Interviewer: The target is a bacterial SCP orthologue domain-containing protein, or possibly one domain of it: MPRRTIDDGDGRSALAAVQGGSTARADVATAVRWTLQRLAEDVPGNSVEVRVPPYAAVQAIPGPRHTRGTPPNVVETDAATWIALATGTLRWDEAVEAARVSASGSRADLTEFLPVRLAG

The starting binder is a nanobody: QWQLVESGGGLVQAGGSLRLSCTASGFIIPFFHDGWYRQTAGNEREWVALIFFLGFTLYADSVKGRFTISRDNAKNTVYLQMNSLKPEDTAVYYCTASRQGLYKPKSPYWGQGTPVTVSS

Predicted starting complex, target first:
Amino acid sequence: MPRRTIDDGDGRSALAAVQGGSTARADVATAVRWTLQRLAEDVPGNSVEVRVPPYAAVQAIPGPRHTRGTPPNVVETDAATWIALATGTLRWDEAVEAARVSASGSRADLTEFLPVRLAG
Amino acid sequence: QWQLVESGGGLVQAGGSLRLSCTASGFIIPFFHDGWYRQTAGNEREWVALIFFLGFTLYADSVKGRFTISRDNAKNTVYLQMNSLKPEDTAVYYCTASRQGLYKPKSPYWGQGTPVTVSS
């Protein structure tokens, strides 16, 4: 169980602040953690780890875990890139082509799951 | 116009150490991650270690705690420090660099391999 969940109001406020130019650590941390939380809630599973250091990592997406002898399914990116992906201002394929994400394993493709559903 | 060149393999007694190097030369391609695989005769290559853009590292269970992957971006070089070597670590070691996307080839770029023999 997650130790803390971020209320949608707090998450949206932090995200709006970051999109408006805030670089405050608290705003960035809350925006990243909340958008990752929403991904894990909308697409629950253990097949892919999505990491945004130093703020958070979540397990998400249904399907099998990795096969022995292959790398685990992991996506890693920085906070600015993650927020752009989560909000849809950057597509997954654009981020990959620009070397803004690292992905390992055969299932570490987030195209179908981005942008994250942040409304509601 | 570019290639990966491995070095540092050889014969070592069990319990010994080796440091493998993998240098990219020629045209530099942005990579999503770098890694090491190994292959014994008659078997498929198996994953050993990965290092991501932001420095996150992953290891196969069989080498965790004994091997360390690292990277010097200024030299386009990836290292594998192998300590406490066992006869089971005997293999040809290949470095890889991978650029992933929706249409990327399934095969990563591979070096030529560097043989490692660990004797009892």
């Amino acid at each position: 169980m997650p130790r803390r969940t971020i209320d949608d109001g707090d998450g949206r406020s932090a995200l709006a602040a970051v999109q408006g130019g805030s670089t405050a650590r608290a705003d960035v941390a809350t925006a990243v953690r909340w958008t990752l939380q929403r991904l894990a809630e909308d697409v629950p599973g253990n097949s892919v780890e999505v990491r945004v250091p130093p703020y958070a990592a979540v397990q998400a997406i249904p399907g099998p875990r990795h096969t022995r002898g292959t790398p685990p399914n992991v996506v890693e990116t920085d906070a600015a890139t993650w927020i752009a992906l989560a909000t849809g201002t950057l597509r997954w394929d654009e981020a990959v082509e620009a070397a803004r994400v690292s992905a390992s394993g055969s299932r570490a493709d987030l195209t179908e799951f981005l942008p994250v559903r942040l409304a509601g | 116009q570019w290639q990966l060149v491995e070095s540092g393999g050889g014969l070592v007694q069990a319990g010994g150490s080796l440091r493998l190097s993998c240098t990219a030369s020629g045209f530099i391609i942005p990579f999503f991650h770098d890694g090491w695989y190994r292959q014994t005769a008659g078997n498929e290559r198996e994953w050993v270690a990965l290092i991501f853009f932001l420095g996150f590292t992953l290891y196969a269970d069989s080498v965790k705690g004994r091997f360390t992957i690292s990277r010097d971006n200024a030299k386009n070089t990836v290292y594998l420090q192998m300590n406490s070597l066992k006869p089971e670590d005997t293999a040809v070691y290949y470095c890889t660099a991978s650029r992933q996307g929706l249409y990327k080839p399934k095969s990563p770029y591979w070096g030529q391999g560097t043989p490692v023999t660990v004797s009892s």

Where do they meet?

Designer: The binder's CDR2 loop lays Phe52, Phe53, Leu54, Phe56 and Leu58 across a largely beta-strand surface that includes target Arg51, Val74, Glu76, Ser102 and Ser104. Its framework Trp47 rests on the target loop from Gly69 to Pro72, and its CDR3 Arg99 forms a salt bridge with target Glu97. Numbering is sequential, without an antibody scheme. All structures and binding effects here are computed, not measured.

Interviewer: With that as the template, what about mutating phenylalanine 52 to asparagine and phenylalanine 56 to aspartate?

Designer: Phe52 covers target Val74, Glu76, Ser102 and Ser104, while Phe56 lies against target Arg51 and Glu76. The design ranks far lower. It has no reliable pose, perhaps because small polar groups cannot replace two buried rings.

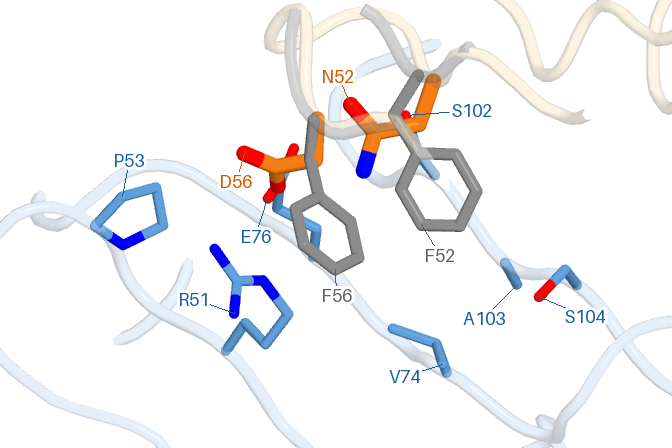
Phenylalanine 52 to asparagine and phenylalanine 56 to aspartate on the template's pose, old side chains gray, new ones orange, and target residues including Arg51, Val74 and Glu76 blue. Each close-up shows one of several predicted models, with close polar atoms joined by dashes; the text counts only contacts that most of the models share.

Interviewer: And histidine 33 to tyrosine with phenylalanine 52 to tyrosine?

Designer: His33, in CDR1, grazes target Ala103, and Phe52 sits mid-site. Predicted binding is greatly reduced, and the binder's placement is uncertain. There may be no room for a hydroxyl at 52, though either mutation could be responsible.

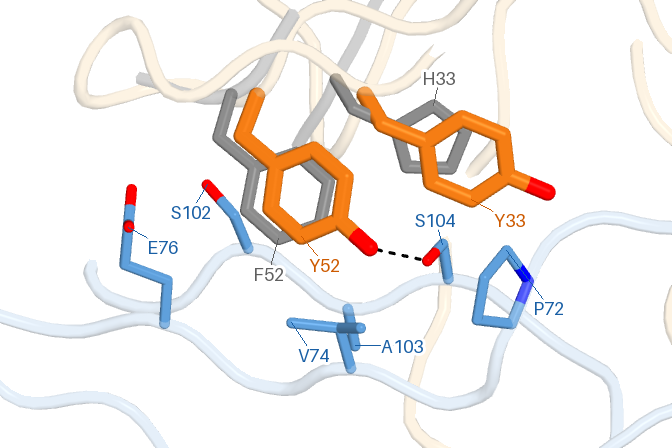
Histidine 33 and phenylalanine 52 each to tyrosine, near target Val74, Glu76 and Ala103.

Interviewer: How about phenylalanine 32 to tyrosine and phenylalanine 56 to tryptophan?

Designer: Phe32, in CDR1, has no consistent partner, whereas Phe56 meets target Arg51 and Glu76. The pair is predicted to be strongly deleterious. No clear pose emerges; the larger indole may fit poorly despite being aromatic.

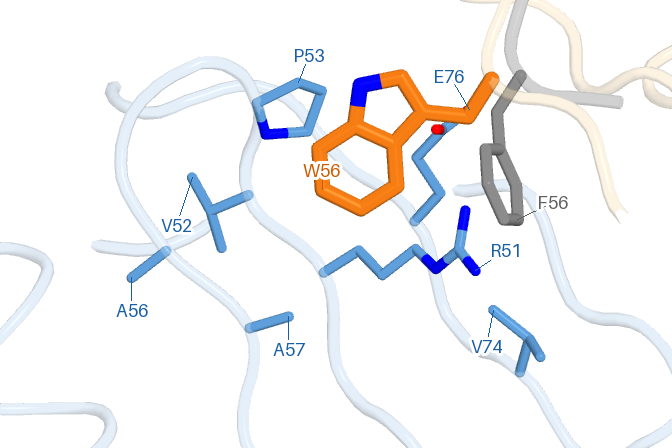
Phenylalanine 56 to tryptophan, near target Arg51, Val74 and Glu76.

Interviewer: What of histidine 33 to asparagine and phenylalanine 52 to histidine?

Designer: His33 skims target Ala103, and Phe52 spans the target strands carrying Val74 and Ser102. This ranks much lower. The geometry is unresolved, but a smaller, more polar ring at 52 plausibly covers that surface less well.

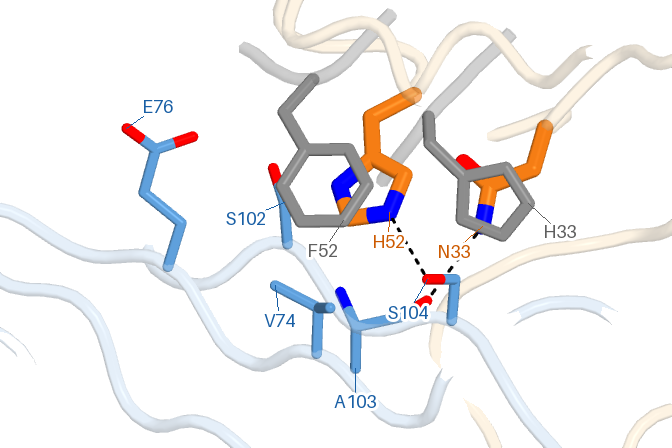
Histidine 33 to asparagine and phenylalanine 52 to histidine, near target Val74, Ser102 and Ala103.

Interviewer: Glycine 55 to glutamate and leucine 58 to valine?

Designer: Gly55, in CDR2, makes no lasting contact, and Leu58 leans on target Pro72 and Val74. The mutations are expected to reduce affinity. Without a dependable pose, I can only suggest that valine lacks reach or that the loop needs glycine's flexibility.

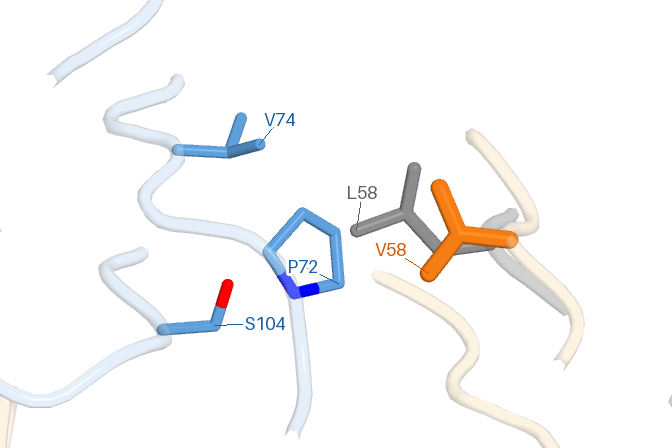
Leucine 58 to valine, beside target Pro72 and Val74.

Interviewer: What happens with phenylalanine 32 to valine and phenylalanine 56 to lysine?

Designer: Only Phe56 steadily touches the target, at Arg51 and Glu76. Predicted binding is sharply reduced, with no convincing pose. Lysine might complement the glutamate, but it gives up a flat packing surface and brings positive charge near the arginine.

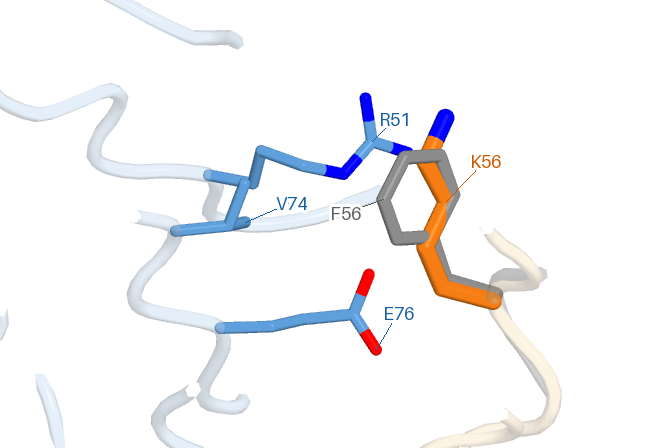
Phenylalanine 56 to lysine on the template's pose, with target Arg51, Val74 and Glu76.

Interviewer: And leucine 58 to serine with lysine 104 to asparagine?

Designer: Leu58 contacts target Pro72 and Val74; Lys104, in CDR3, has no regular partner. The design ranks lower and cannot be placed reliably. Serine, like valine, may be too short for that hydrophobic patch.

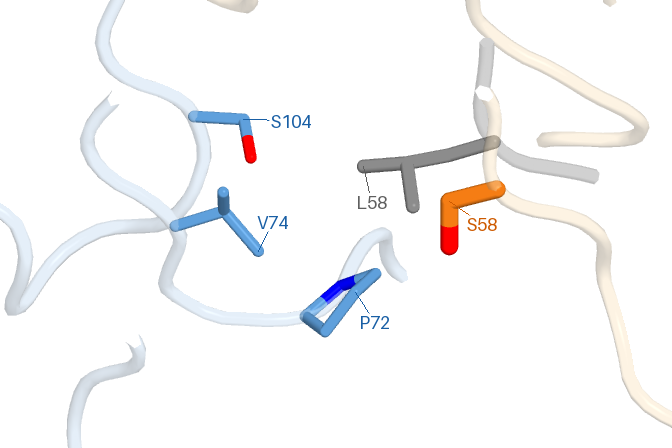
Leucine 58 to serine, beside target Pro72 and Val74.

Interviewer: What about histidine 33 to leucine and glutamine 100 to phenylalanine?

Designer: Both brush target Ala103, and Gln100, in CDR3, also grazes target Val96. This design ranks higher and becomes the template. Neither new side chain holds a steady contact, although binder Leu54 gains a backbone hydrogen bond to target Glu76. The benefit may be indirect; the contacts do not really explain it.

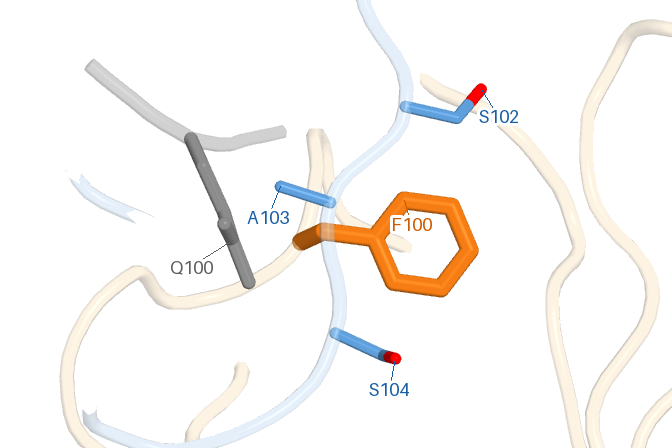
Glutamine 100 to phenylalanine, with the earlier binder overlaid on the new pose, near target Ser102, Ala103 and Ser104.

Interviewer: Phenylalanine 52 to threonine and leucine 102 to serine?

Designer: Phe52 now adds target Ala103 to its partners, and Leu102, in CDR3, touches that alanine too. The pair is expected to reduce affinity substantially. No trustworthy pose remains, probably reflecting lost nonpolar surface at the centre.

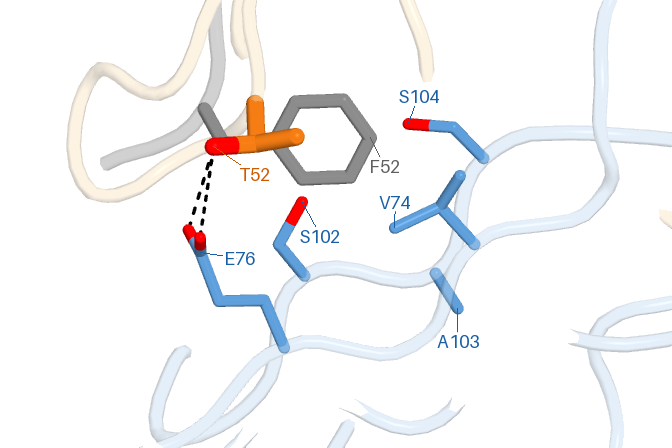
Phenylalanine 52 to threonine, among target Val74, Glu76 and Ala103.

Interviewer: How about phenylalanine 32 to methionine and leucine 54 to tyrosine?

Designer: In this template Phe32 touches target Ala99. Leu54 lies against target Pro53, Glu76, Thr77 and Asp78, with its backbone bond to Glu76. Predicted binding is reduced. Tyr54 still touches Glu76 and hydrogen-bonds to Asp78 but loses the rest, while Met32 disengages and binder Phe100 reaches target Ala99. The new contacts apparently do not repay the losses.

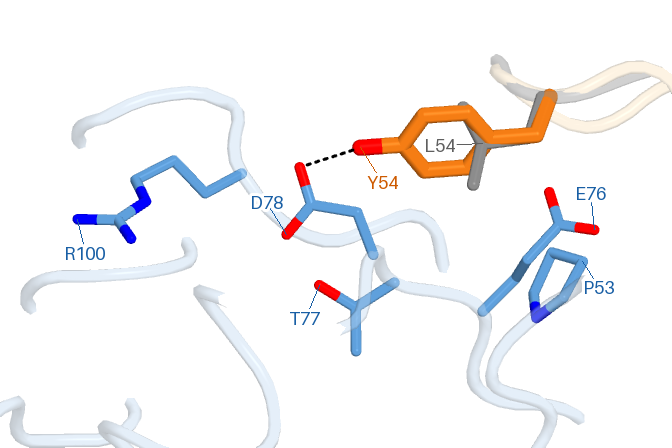
Leucine 54 to tyrosine, near target Glu76, Thr77 and Asp78.

Interviewer: And phenylalanine 53 to leucine with tyrosine 103 to histidine?

Designer: Phe53 makes a backbone hydrogen bond to target Ser102, and Tyr103, in CDR3, hydrogen-bonds to target Asp109. The pair is predicted to be beneficial and joins the template. Leu53 keeps its bond, adds another to target Glu76 and touches target Arg100. His103 pairs backbone to backbone with target Ala103 and rests on target Ser104. Closer pairing along that strand may help, though neither mutation is isolated.

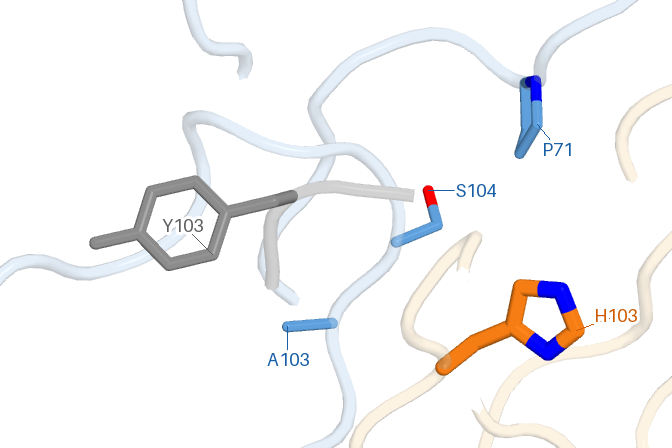
Tyrosine 103 to histidine, with the earlier binder overlaid on the new pose, near target Pro71, Ala103 and Ser104.

Interviewer: What of phenylalanine 52 to aspartate and phenylalanine 56 to glycine?

Designer: Phe52 holds its central patch, and Phe56 touches target Arg51 and Val74, with a backbone bond to target Glu76. The design ranks far lower and has no well-defined pose. Stripping both rings and putting an acid near Glu76 are likely costs.

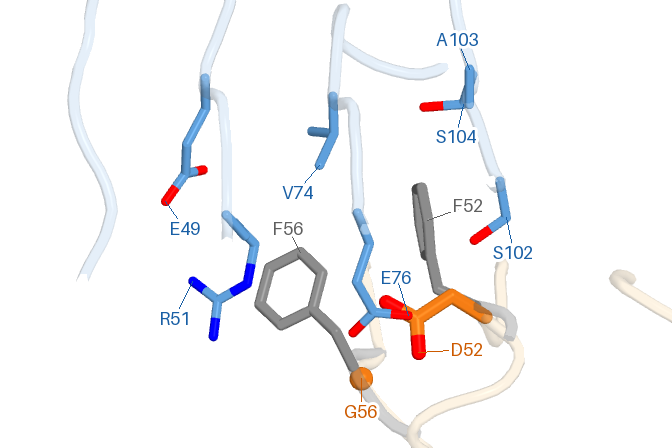
Phenylalanine 52 to aspartate and phenylalanine 56 to glycine on the template's pose, with target Arg51, Val74 and Glu76.

Interviewer: Phenylalanine 100 to isoleucine and proline 105 to threonine?

Designer: Phe100 now lies on the target helix at Val96 and Glu97, while Pro105, in CDR3, has no stable contact. Predicted binding is much reduced, and the placement is unclear. Isoleucine may cover the helix poorly, or losing proline may loosen the loop.

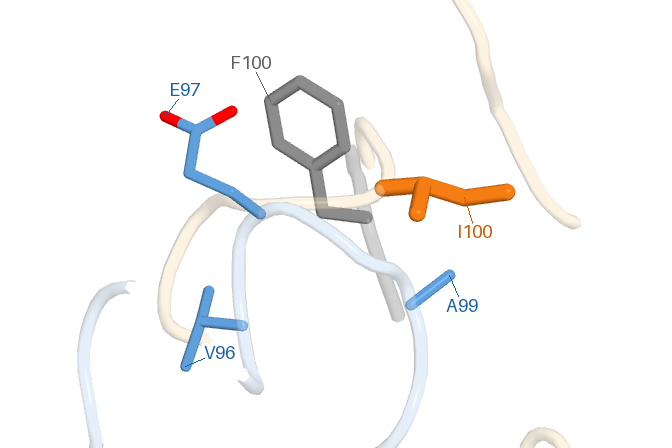
Phenylalanine 100 to isoleucine, beside target Val96, Glu97 and Ala99.

Interviewer: What happens with leucine 102 to methionine and histidine 103 to valine?

Designer: Leu102 lightly touches target Val96 and Ala103, and His103 engages target Ala103 and Ser104. The pair is predicted to be roughly neutral, so the template stays. Met102 packs more fully against the same partners, and Val103 preserves histidine's contacts. The bond at 103 uses backbone atoms, which may explain the tolerance.

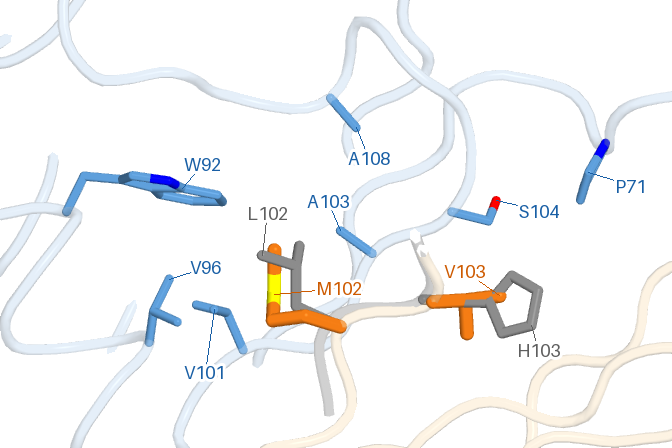
Leucine 102 to methionine and histidine 103 to valine, near target Val96, Ala103 and Ser104.

Interviewer: And phenylalanine 32 to threonine with leucine 54 to phenylalanine?

Designer: Phe32 has no steady partner here, and Leu54 still meets target Pro53 and Glu76 through Asp78. The mutations are expected to enhance affinity, and both enter the template. Thr32 stays unengaged, while Phe54 lies against target Glu76, Arg100, Val101 and Ser102. Binder residues 53 and 54 lose their backbone bonds to Glu76, but binder Leu53, Phe56 and Pro105 gain packing with target Ala99, Glu76 and Gly105, respectively. Lacking tyrosine's hydroxyl, the ring may be freer to settle there, though Thr32 could contribute.

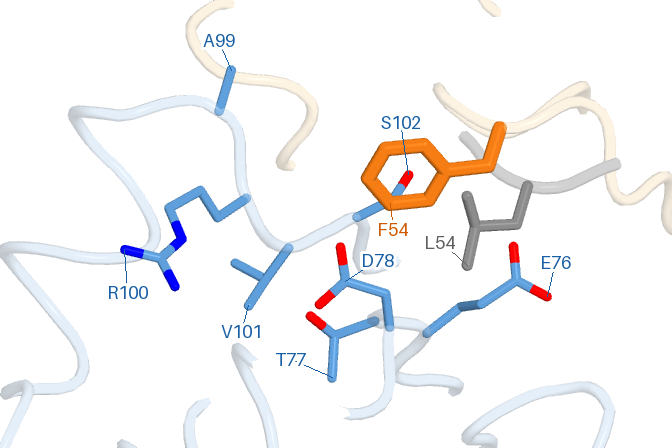
Leucine 54 to phenylalanine, among target Glu76, Arg100, Val101 and Ser102.

Interviewer: How about phenylalanine 52 to valine and phenylalanine 54 to valine?

Designer: Both rings bridge target Glu76 and Ser102. This is predicted to be strongly deleterious, and no secure pose results. Valine is hydrophobic but probably too small to span the strands.

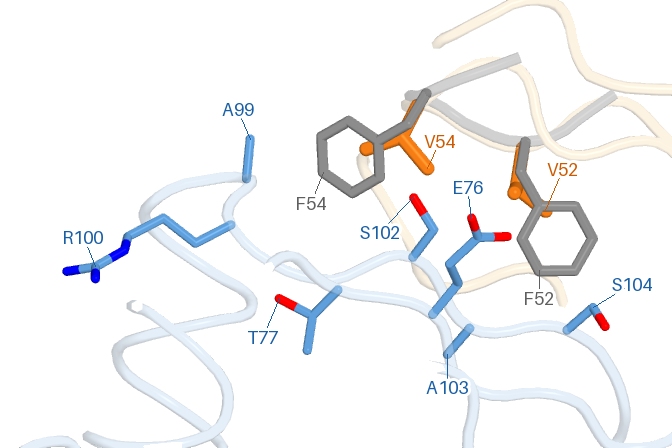
Phenylalanines 52 and 54 to valine, near target Glu76, Arg100 and Ser102.

Interviewer: Phenylalanine 52 to threonine and histidine 103 to glycine?

Designer: Phe52 covers the central strands, and His103 touches target Ser104 while pairing with the backbone of target Ala103 and Gly105. The design ranks much lower. The binder shifts, with Thr52 trading the ring's packing for a hydrogen bond to target Glu76 and Gly103 keeping only glancing contacts. Binder Phe54 moves from target Arg100 toward Thr77 and Asp78. A polar bond seems a poor substitute for the ring, and glycine may be too flexible to hold the pairing.

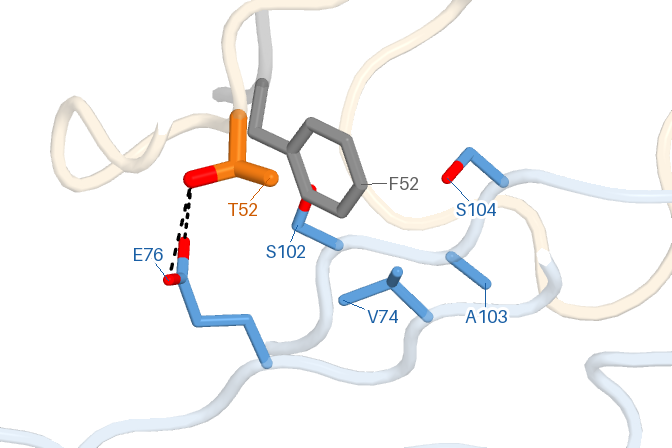
Phenylalanine 52 to threonine, with target Val74, Glu76 and Ser104.

Interviewer: What about phenylalanine 100 to leucine and proline 105 to glutamate?

Designer: Phe100 covers target Val96 and Glu97, and Pro105 nestles against target Thr70, Pro71, Gly105 and Ser106. Predicted binding is reduced. Of those partners, Leu100 keeps only Glu97 and Glu105 only Thr70, so thinner packing is the likely cause.

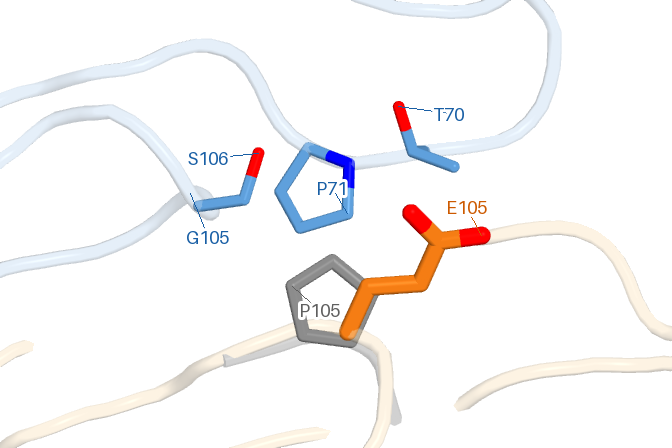
Proline 105 to glutamate, near target Thr70, Pro71, Gly105 and Ser106.

Interviewer: Which design ranks highest overall?

Designer: The template carrying Thr32, Leu33, Leu53, Phe54, Phe100 and His103. It ranks far higher than the start, with moderate confidence in its predicted interface: QWQLVESGGGLVQAGGSLRLSCTASGFIIPFTLDGWYRQTAGNEREWVALIFLFGFTLYADSVKGRFTISRDNAKNTVYLQMNSLKPEDTAVYYCTASRFGLHKPKSPYWGQGTPVTVSS

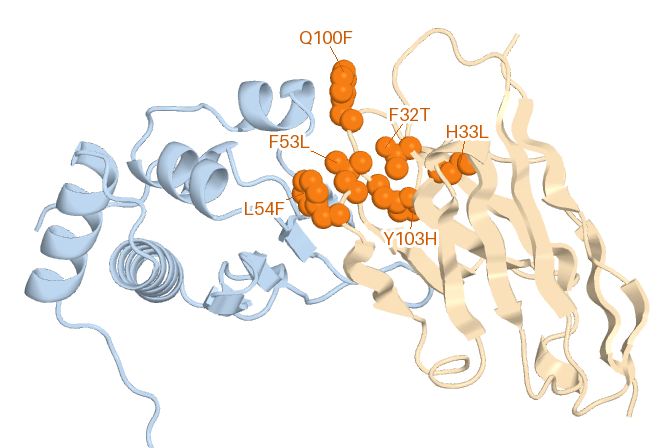
The final complex, with the target pale blue, the binder pale orange and side chains that differ from the start as orange spheres.

Interviewer: So what does this target want from a binder?

Designer: The predictions favor broad nonpolar cover from CDR2 across the target strands around Val74, Glu76 and Ser102. That means phenylalanine at binder positions 52, 54 and 56 and leucine at 53 and 58, with binder Trp47, never varied, on the neighbouring loop. Even charged target residues offer carbon stems for rings to lie against.

In CDR3, they favor Phe100 on the target helix, leucine or methionine at 102, and compact Pro105 against the target loops. Binder Gly101 and residue 103 pair with the target backbone at Ala103, and either histidine or valine appears to serve at 103.

They argue most strongly against replacing binder Phe52 or Phe56, even with other aromatics. They also disfavor shortening 58, tyrosine or valine at 54, aliphatic replacements at 100, glycine at 103 and losing Pro105. Because every mutation comes paired with another, each preference is an inference, firmest where several substitutions agree.